The surface this antibody covers is mostly helical, with aromatic and charged side chains and a short stretch of loop and strand. It belongs to a bacterial restriction system protein containing an Mrr-like N-terminal domain, and the sequence may be just one domain of that protein.

Target: MTRYDLPDILYKAIKDMGGQTNIIDVCKYVWEKYKTDLQHSGDLFYSWQYDIRWAATELRKSGRMKAAEISPRGIWEIV

Starting antibody Fv: VH: QVQLQESGPGLVEPSGTLSLTCAVSGGSISSEYPWTWVRQTPGTGLEWIGEIDYAEDTVYNPSLKSRVTISVDKSKNQFSLKLSSVIAADTAAYYCARLPYRPFEKAYWGQGTLVTVSS VL: DIQMTQSPSSLSASVGDRVSITCRASQNINPFLNWYQQKPGKAPKLLINAASFLQSGVPSRVSGSGSGTDFTLTISSLQSEDFATYYCQQTAIDPSTFGQGTKVEIK

The two are predicted to dock like this:
Amino acid sequence: MTRYDLPDILYKAIKDMGGQTNIIDVCKYVWEKYKTDLQHSGDLFYSWQYDIRWAATELRKSGRMKAAEISPRGIWEIV
Amino acid sequence: QVQLQESGPGLVEPSGTLSLTCAVSGGSISSEYPWTWVRQTPGTGLEWIGEIDYAEDTVYNPSLKSRVTISVDKSKNQFSLKLSSVIAADTAAYYCARLPYRPFEKAYWGQGTLVTVSS
Amino acid sequence: DIQMTQSPSSLSASVGDRVSITCRASQNINPFLNWYQQKPGKAPKLLINAASFLQSGVPSRVSGSGSGTDFTLTISSLQSEDFATYYCQQTAIDPSTFGQGTKVEIK
């Protein structure tokens, strides 16, 4: 797994959680589901919490996630 | 090197709003790292309050949830904390910080500021 | 939330002693554990991050070890500058949480 896998993983995680979620809950979901994969992913294992925020920015750039100023504080929402 | 400095009133009345600012120098607030508030009391120790990143996404400790607002002023290279409806238990030393996850990353802490909730 | 339990709460030791401080997490957080030293009136100073990675400028007598839920900070030969309070912090899952601290005092 690399950082470039995280946008699709994050999108699916938010979708599985009803299309909107808070950042704490989605990070718990990703850790619970992918921790074994992350453990075998080299540097991503240490940096994934930063890289998930980068993934959110990538989803916003591609129009798959709502802009931060549109969503409630601390909430990530897919389009 | 990144340096952090807290400022704000040291005394707040009960039910009022605690308001602090952290000035960042030697680095940009718009970097990809989250910017963090932590508080400390002699009785409860260190408590993570929450953080904000360059996209202005916020994460708050659920224990403080609806009372906390963290915001950023990119033009001043500062981030801030507001804690509403304060009680005596909110008396603490408040620190702004940039805390590490990756191996060998540095931590940057402000020097801390004491805020007392008293009438 | 992940609870962090440090032990002991305090200890008394002499210069030259070997001391160990433990942190136990309520679930597997490996390797996302930091160790801090704090002296009165100062912000915490990071000693170790990611369980075992010694920060630049920290003496080699300080080490971190452990895995899963159990982590140890060891000072192999205590020096006068090591008398302080030590905290662990988990960074695996928000909200980040700290241990309650261990005060290391001169005997």
């Amino acid at each position: 797994m690399t950082r470039y896998d995280l946008p699709d993983i994050l999108y699916k995680a938010i979708k599985d959680m009803g299309g909107q979620t808070n950042i704490i809950d989605v990070c718990k979901y990703v850790w619970e589901k992918y921790k074994t994969d992350l453990q075998h992913s080299g540097d991503l294992f240490y940096s994934w919490q930063y890289d998930i925020r980068w993934a959110a920015t990538e989803l916003r750039k591609s129009g798959r996630m709502k802009a931060a100023e549109i969503s409630p504080r601390g909430i990530w929402e897919i389009v | 090197q990144v340096q952090l400095q807290e400022s704000g009133p040291g005394l707040v009345e009960p039910s009022g709003t605690l308001s602090l600012t952290c000035a960042v120098s030697g680095g940009s607030i718009s970097s990809e790292y989250p910017w963090t508030w932590v508080r400390q009391t002699p009785g409860t120790g260190l408590e993570w309050i929450g953080e904000i990143d360059y996209a202005e996404d916020t994460v708050y400790n659920p224990s403080l949830k609806s009372r906390v607002t963290i915001s950023v002023d990119k033009s001043k290279n500062q981030f801030s904390l507001k804690l509403s409806s304060v009680i005596a238990a909110d008396t603490a030393a408040y620190y702004c910080a940039r805390l590490p996850y990756r191996p060998f990353e540095k931590a940057y802490w402000g020097q801390g500021t004491l805020v007392t909730v008293s009438s | 939330d992940i609870q962090m339990t440090q032990s002991p709460s305090s200890l008394s030791a002499s210069v030259g002693d070997r001391v160990s401080i433990t942190c136990r997490a309520s679930q597997n957080i490996n390797p996302f554990l930091n160790w801090y030293q704090q002296k009165p009136g100062k912000a915490p100073k990071l000693l170790i991050n990611a369980a075992s990675f010694l920060q630049s400028g920290v003496p080699s007598r300080v080490s971190g070890s452990g895995s899963g839920t159990d982590f140890t900070l060891t000072i192999s030969s205590l020096q006068s500058e090591d008398f302080a309070t030590y905290y662990c912090q988990q960074t695996a899952i928000d909200p980040s949480t700290f241990g309650q601290g261990t005060k290391v005092e001169i005997k």

Residues are numbered sequentially along each chain, not by an antibody scheme. All structures and binding effects here are inferred by computation, and none is observed experimentally. Each variant is compared with the parent, the best design up to that point.

## Heavy-chain Arg102Ile

Is Arg102Ile, in CDR-H3, predicted to enhance affinity, leave it alone or reduce it? It is predicted to reduce it. Arginine lies against target Ser47 and Tyr50, while the isoleucine variant cannot be placed reliably. A short, branched side chain may lack the reach this position needs.

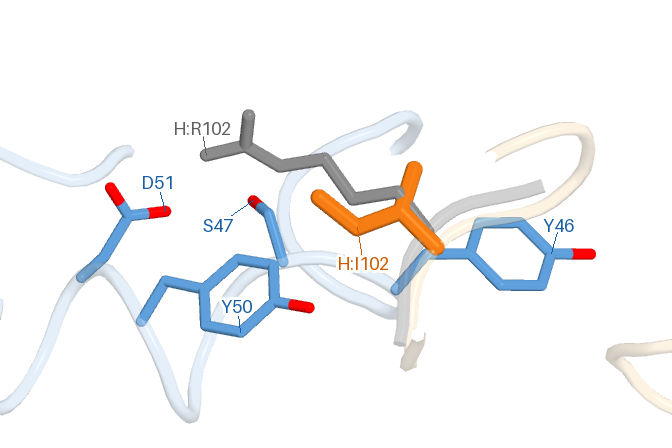
Heavy-chain Arg102Ile near target Ser47 and Tyr50, with the old side chain gray, the new one orange and target residues blue. Each close-up shows one of several predicted models, with close polar atoms joined by dashes; the description keeps to bonds found in a majority of the models.

## Heavy-chain Tyr101Phe

Suppose neighboring Tyr101 becomes phenylalanine: what happens to binding? Little change is predicted, so the parent stays. Tyrosine touches target Gln49 and Tyr50 and hydrogen-bonds to the latter through its backbone. Phenylalanine touches Ser47 and Tyr50 without that bond, and heavy-chain Glu105 also loses its bond to Tyr50. The hydroxyl seems dispensable in this parent.

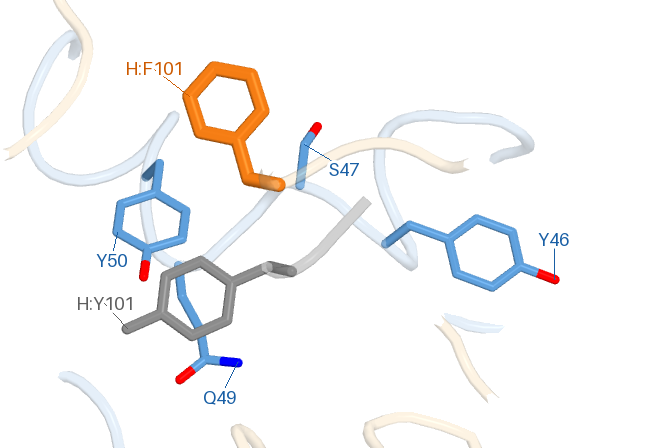
Heavy-chain Tyr101Phe with target Ser47, Gln49 and Tyr50.

## Light-chain Phe53Arg

Does the antibody attach better after Phe53Arg, in CDR-L2? Yes, it is predicted to, and this variant becomes the parent. Phenylalanine only grazes target Tyr46, and arginine finds no consistent partner, so the contacts do not explain the gain.

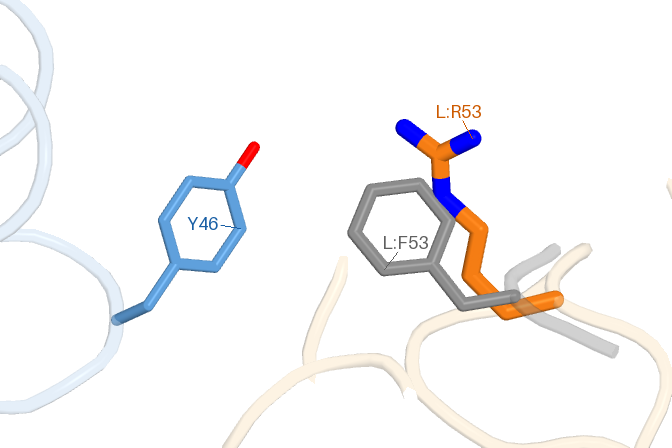
Light-chain Phe53Arg beside target Tyr46.

## Light-chain Pro31Met

How would you class the effect of Pro31Met, in CDR-L1? It is computed to be detrimental. Proline rests against target Phe45 and Tyr46, whereas methionine leaves the binding geometry uncertain. Proline's compact ring probably both fits these aromatics and steadies the loop, which a flexible chain does less well.

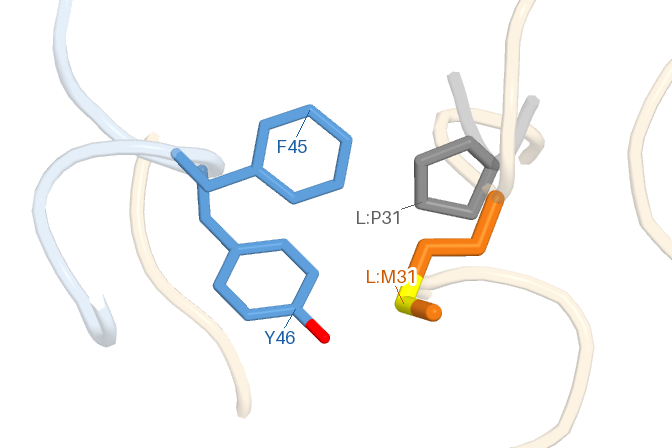
Light-chain Pro31Met with target Phe45 and Tyr46.

## Heavy-chain Tyr101His

What if histidine replaces Tyr101? Predicted binding hardly moves, and tyrosine stays. The smaller ring gives up target Gln49 but still meets Tyr50. Together with the phenylalanine result, this suggests that a ring against Tyr50 is enough in this setting.

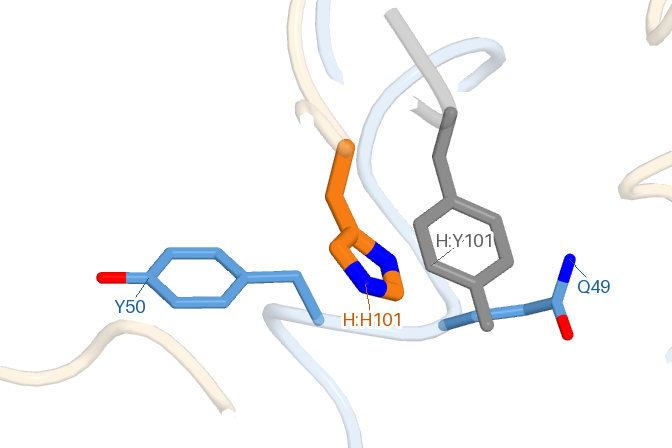
Heavy-chain Tyr101His with target Gln49 and Tyr50.

## Heavy-chain Arg102Thr

Can you say whether Arg102Thr improves attachment? No, the modelled antibody attaches less well. In this parent, arginine spans target Tyr46, Ser47 and Tyr50, but threonine reaches only Ser47. Like isoleucine, it is short and branched, which supports the idea that length matters here.

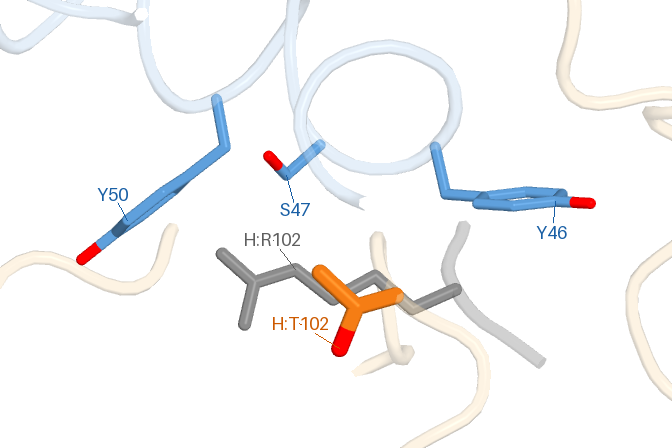
Heavy-chain Arg102Thr with target Tyr46, Ser47 and Tyr50.

## Heavy-chain Asp57Glu

Is Asp57Glu, in CDR-H2, helpful, neutral or harmful? The prediction is that it harms binding. Aspartate nestles against target Ile23 and Trp76, forms a salt bridge with Arg60 and hydrogen-bonds to Trp76. Glutamate yields no dependable arrangement. It keeps the charge, so its extra methylene may carry the carboxylate out of position.

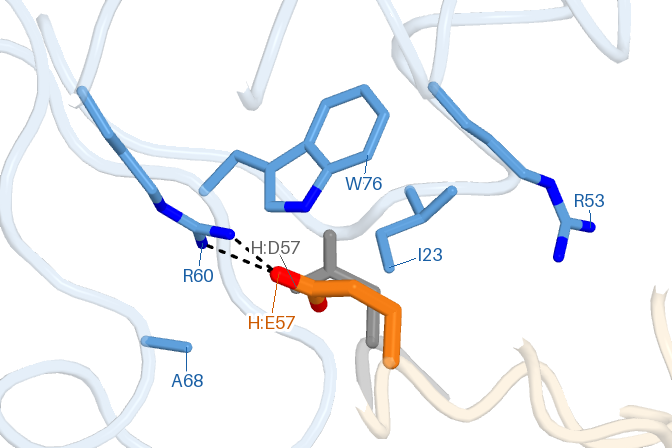
Heavy-chain Asp57Glu among target Ile23, Arg60 and Trp76.

## Heavy-chain Asp57Leu

Imagine leucine in place of Asp57: how does binding respond? It is expected to weaken greatly, and the complex cannot be modelled with confidence. Leucine branches like aspartate and might seem suited to target Ile23 and Trp76, but it can neither pair with Arg60 nor accept the tryptophan's hydrogen bond.

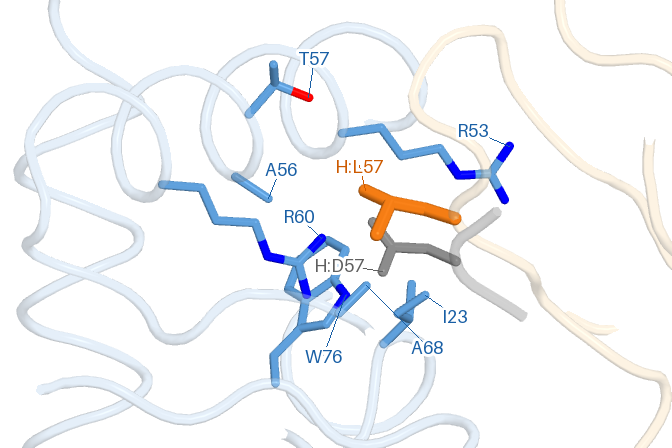
Heavy-chain Asp57Leu among target Ile23, Arg60 and Trp76.

## Light-chain Ile93Phe

Does Ile93Phe, in CDR-L3, give a firmer hold? Yes, binding is predicted to improve, and the change is carried forward. Isoleucine touches target Lys28 and Trp31, while phenylalanine settles on Trp31 alone. A broad aromatic ring plausibly matches the tryptophan better than a branched aliphatic group does.

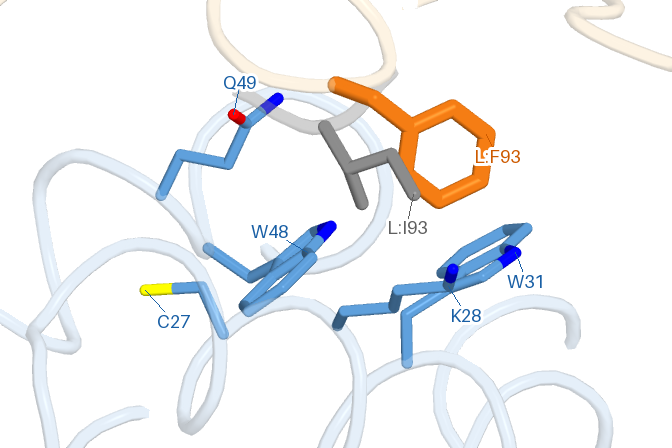
Light-chain Ile93Phe with target Lys28 and Trp31.

## Heavy-chain Tyr33Met

Where does Tyr33Met, in CDR-H1, fall between enhancing and detrimental? Its computed effect is detrimental. Both side chains contact target Tyr50, and the variant even gains a hydrogen bond from heavy-chain Thr69 to target Arg73. The contacts leave the loss unexplained, though methionine may support Tyr50 less well than a rigid ring.

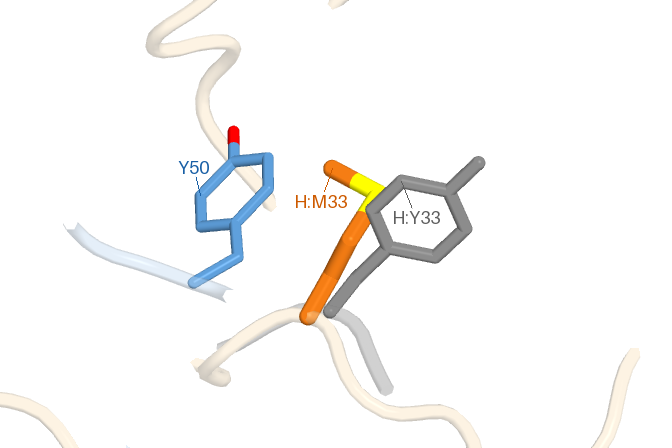
Heavy-chain Tyr33Met beside target Tyr50.

## Light-chain Phe93Tyr

Suppose Phe93 gains a hydroxyl and becomes tyrosine: what follows? Predicted binding falls sharply. Phenylalanine sits against target Trp31, but tyrosine gives no trustworthy picture of the complex. The hydroxyl may crowd the site or be buried without a partner, so aromatic character alone seems insufficient.

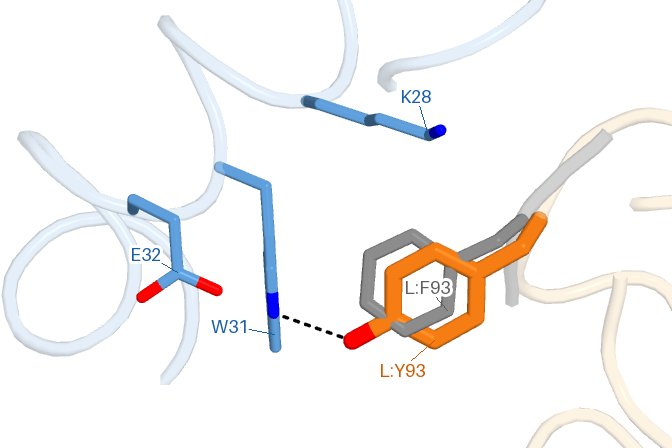
Light-chain Phe93Tyr near target Lys28, Trp31 and Glu32.

## Heavy-chain Asp57Asn

Is the antibody better attached after Asp57Asn? No, it is predicted to attach far less well. Asparagine hydrogen-bonds to target Arg60 but loses the salt bridge and the contacts with Ile23 and Trp76. Target Arg53 also trades its salt bridge with heavy-chain Asp53 for one with light-chain Asp94. Since the shape is nearly unchanged, the missing charge is the likely cause.

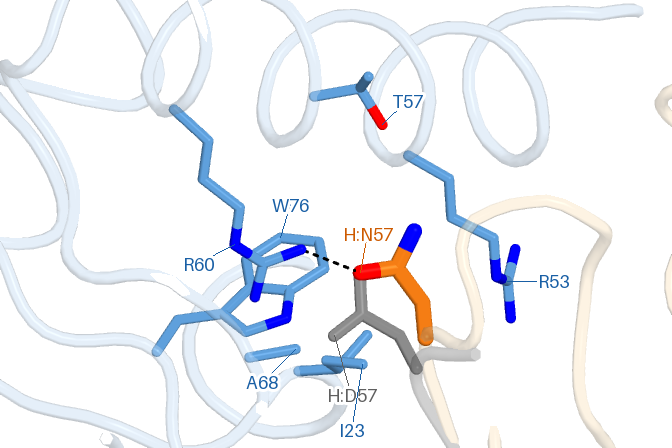
Heavy-chain Asp57Asn with target Ile23, Arg53, Arg60 and Trp76.

## Heavy-chain Leu99Pro

Would you call Leu99Pro, in CDR-H3, enhancing, neutral or detrimental? It is predicted to be enhancing, and it joins the parent. Leucine's backbone hydrogen bond to target Tyr50 disappears, proline merely brushes that residue, and heavy-chain Arg102 leaves target Ser47. However, heavy-chain Tyr101 now hydrogen-bonds to target Arg3 and Asp51 and rests against Asp51. Proline probably helps indirectly, by shaping the loop.

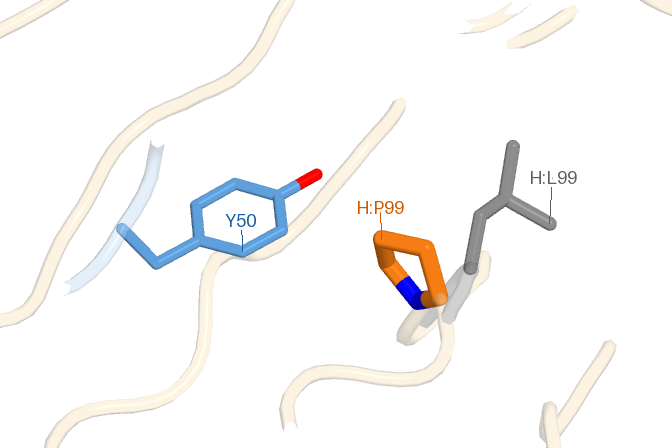
Heavy-chain Leu99Pro beside target Tyr50.

## Heavy-chain Asp57Ala

What happens if Asp57 is trimmed to alanine? Binding is expected to become much weaker. The methyl group scarcely reaches target Arg60 and Trp76 and can bond with neither. Heavy-chain Asp53 again loses its salt bridge to target Arg53, suggesting that Asp57 also holds its part of the loop in place.

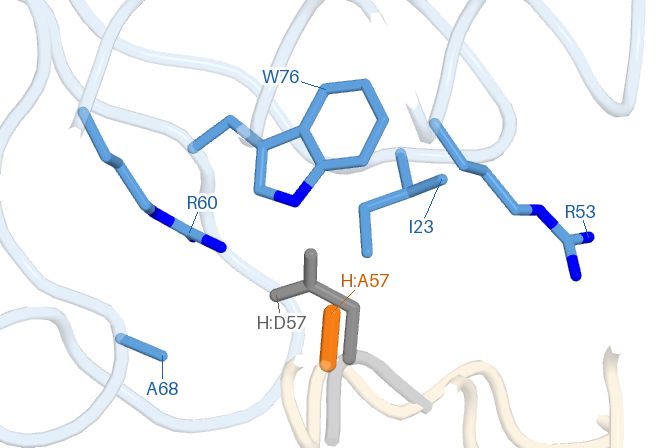
Heavy-chain Asp57Ala with target Arg53, Arg60 and Trp76.

## Heavy-chain Asp57Gln

Could Asp57Gln make the antibody attach better? No, modelled binding is weaker. Glutamine hydrogen-bonds to target Arg60 but gives up Ile23 and Trp76. Heavy-chain Asp53 loses its salt bridge, and heavy-chain Tyr54 parts from target Thr57. New nonpolar contacts elsewhere may soften the loss, but every substitution tried here points to a need for both aspartate's charge and its short reach.

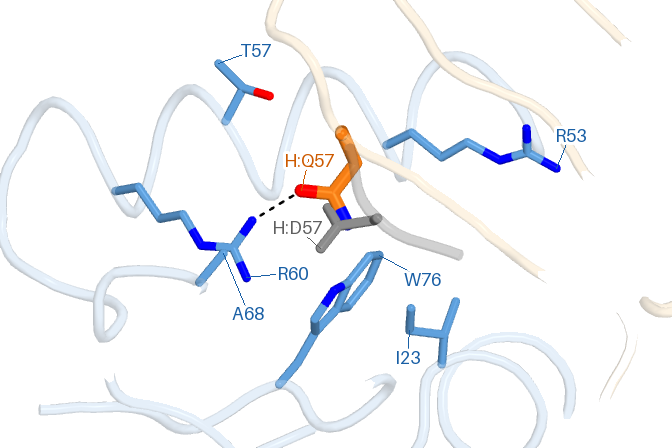
Heavy-chain Asp57Gln with target Ile23, Thr57, Arg60 and Trp76.

## Heavy-chain Tyr101Phe with Pro99

How should Tyr101Phe be classed in a parent carrying Pro99? Here it is predicted to be detrimental. Tyrosine now bonds to target Arg3 and Asp51 and lies against Ser47, Tyr50 and Asp51, while phenylalanine retains only Tyr50. The same change was neutral earlier, presumably because the hydroxyl had no partners then. A side chain's value depends on how its loop presents it.

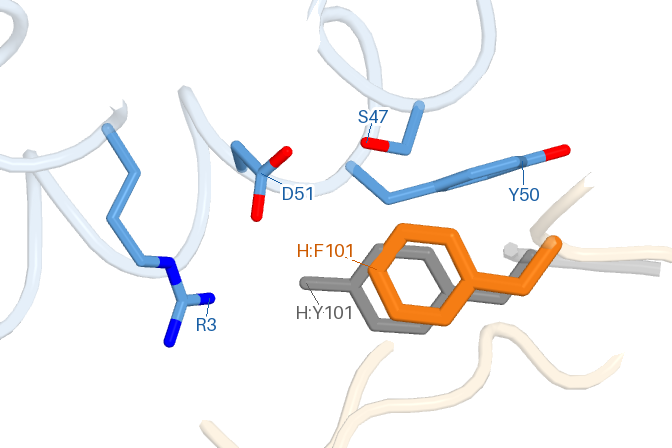
Heavy-chain Tyr101Phe with target Arg3, Ser47, Tyr50 and Asp51.

## Light-chain Arg53Phe

Suppose light-chain Arg53 returns to phenylalanine: what becomes of binding? It is predicted to weaken, so arginine stays. In this background either residue touches target Tyr46, but with phenylalanine heavy-chain Tyr54 and Tyr101 stop resting against target Thr57 and Asp51, respectively. Arginine is thus preferred in both comparisons, although the local contacts do not settle why.

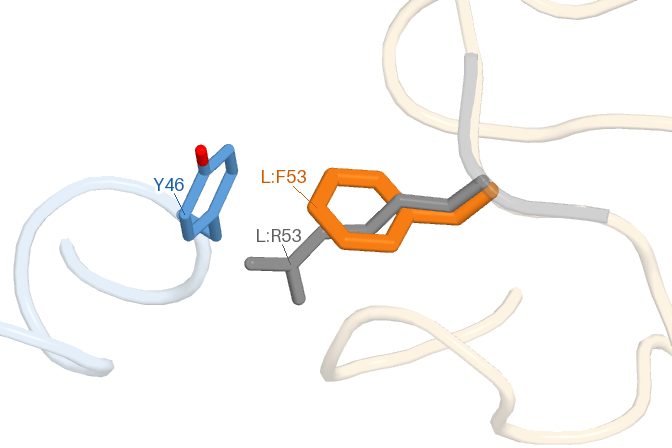
Light-chain Arg53Phe beside target Tyr46.

## Light-chain Ala92Leu

Does the antibody attach better after Ala92Leu, in CDR-L3? Yes, the prediction improves, and the change is kept. Alanine's backbone hydrogen bond to target Gln49 gives way to contact between leucine and Trp31. Light-chain Phe32 also reaches target Trp48, and light-chain Phe93 reaches Lys28. The larger nonpolar side chain appears to fill out the hydrophobic cluster around Trp31.

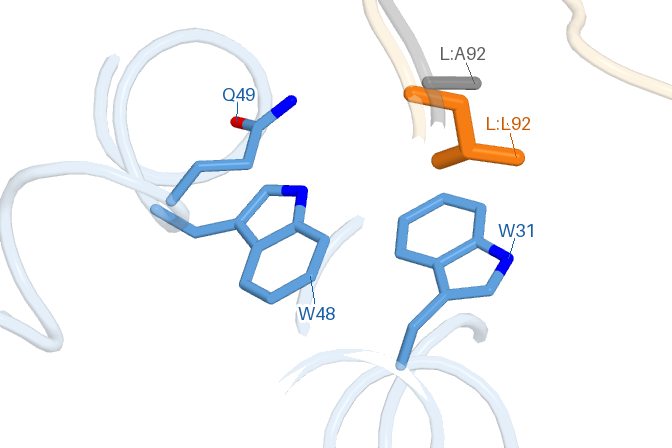
Light-chain Ala92Leu with target Trp31, Trp48 and Gln49.

## What this target wants

The best design carries heavy-chain Leu99Pro and light-chain Phe53Arg, Ala92Leu and Ile93Phe. It is predicted to bind far better than the starting antibody, and its interface is modelled with confidence.

Final antibody Fv: VH: QVQLQESGPGLVEPSGTLSLTCAVSGGSISSEYPWTWVRQTPGTGLEWIGEIDYAEDTVYNPSLKSRVTISVDKSKNQFSLKLSSVIAADTAAYYCARPPYRPFEKAYWGQGTLVTVSS VL: DIQMTQSPSSLSASVGDRVSITCRASQNINPFLNWYQQKPGKAPKLLINAASRLQSGVPSRVSGSGSGTDFTLTISSLQSEDFATYYCQQTLFDPSTFGQGTKVEIK

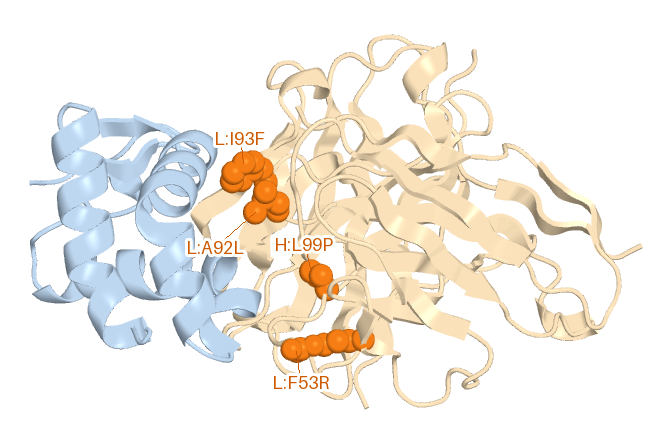
The final complex, with the target pale blue, the binder pale orange and side chains that differ from the start as orange spheres.

The predictions favor close nonpolar cover for the target's aromatic patch. Light-chain Leu92 and Phe93 meet Trp31, light-chain Pro31 meets Phe45 and Tyr46, and light-chain Phe32 spans these and Trp48. At the edge, arginine is favored at light-chain position 53, where it ends up hydrogen-bonded to target Tyr46.

Around target Tyr50, they favor heavy-chain Pro99 together with Tyr101, whose hydroxyl can then reach target Arg3 and Asp51. Heavy-chain Tyr33 and the long Arg102 outdo the replacements tried, though both were tested before Pro99 arrived and Arg102 finishes near the like-charged target Arg3.

The target's arginines appear to want well-placed acids. Heavy-chain Asp57 pairs with Arg60 and bonds to Trp76, and no replacement tried matches it. Heavy-chain Glu51 and Asp53 pair with target Arg53, and heavy-chain Glu32 with target Arg3, although these acids are never varied.

The predictions argue against lengthening or neutralizing heavy-chain Asp57, putting short branched residues at heavy-chain position 102, and replacing heavy-chain Tyr33 or light-chain Pro31 with methionine. They also favor leaving light-chain Phe93 without a hydroxyl and, once Pro99 is present, keeping the one on heavy-chain Tyr101.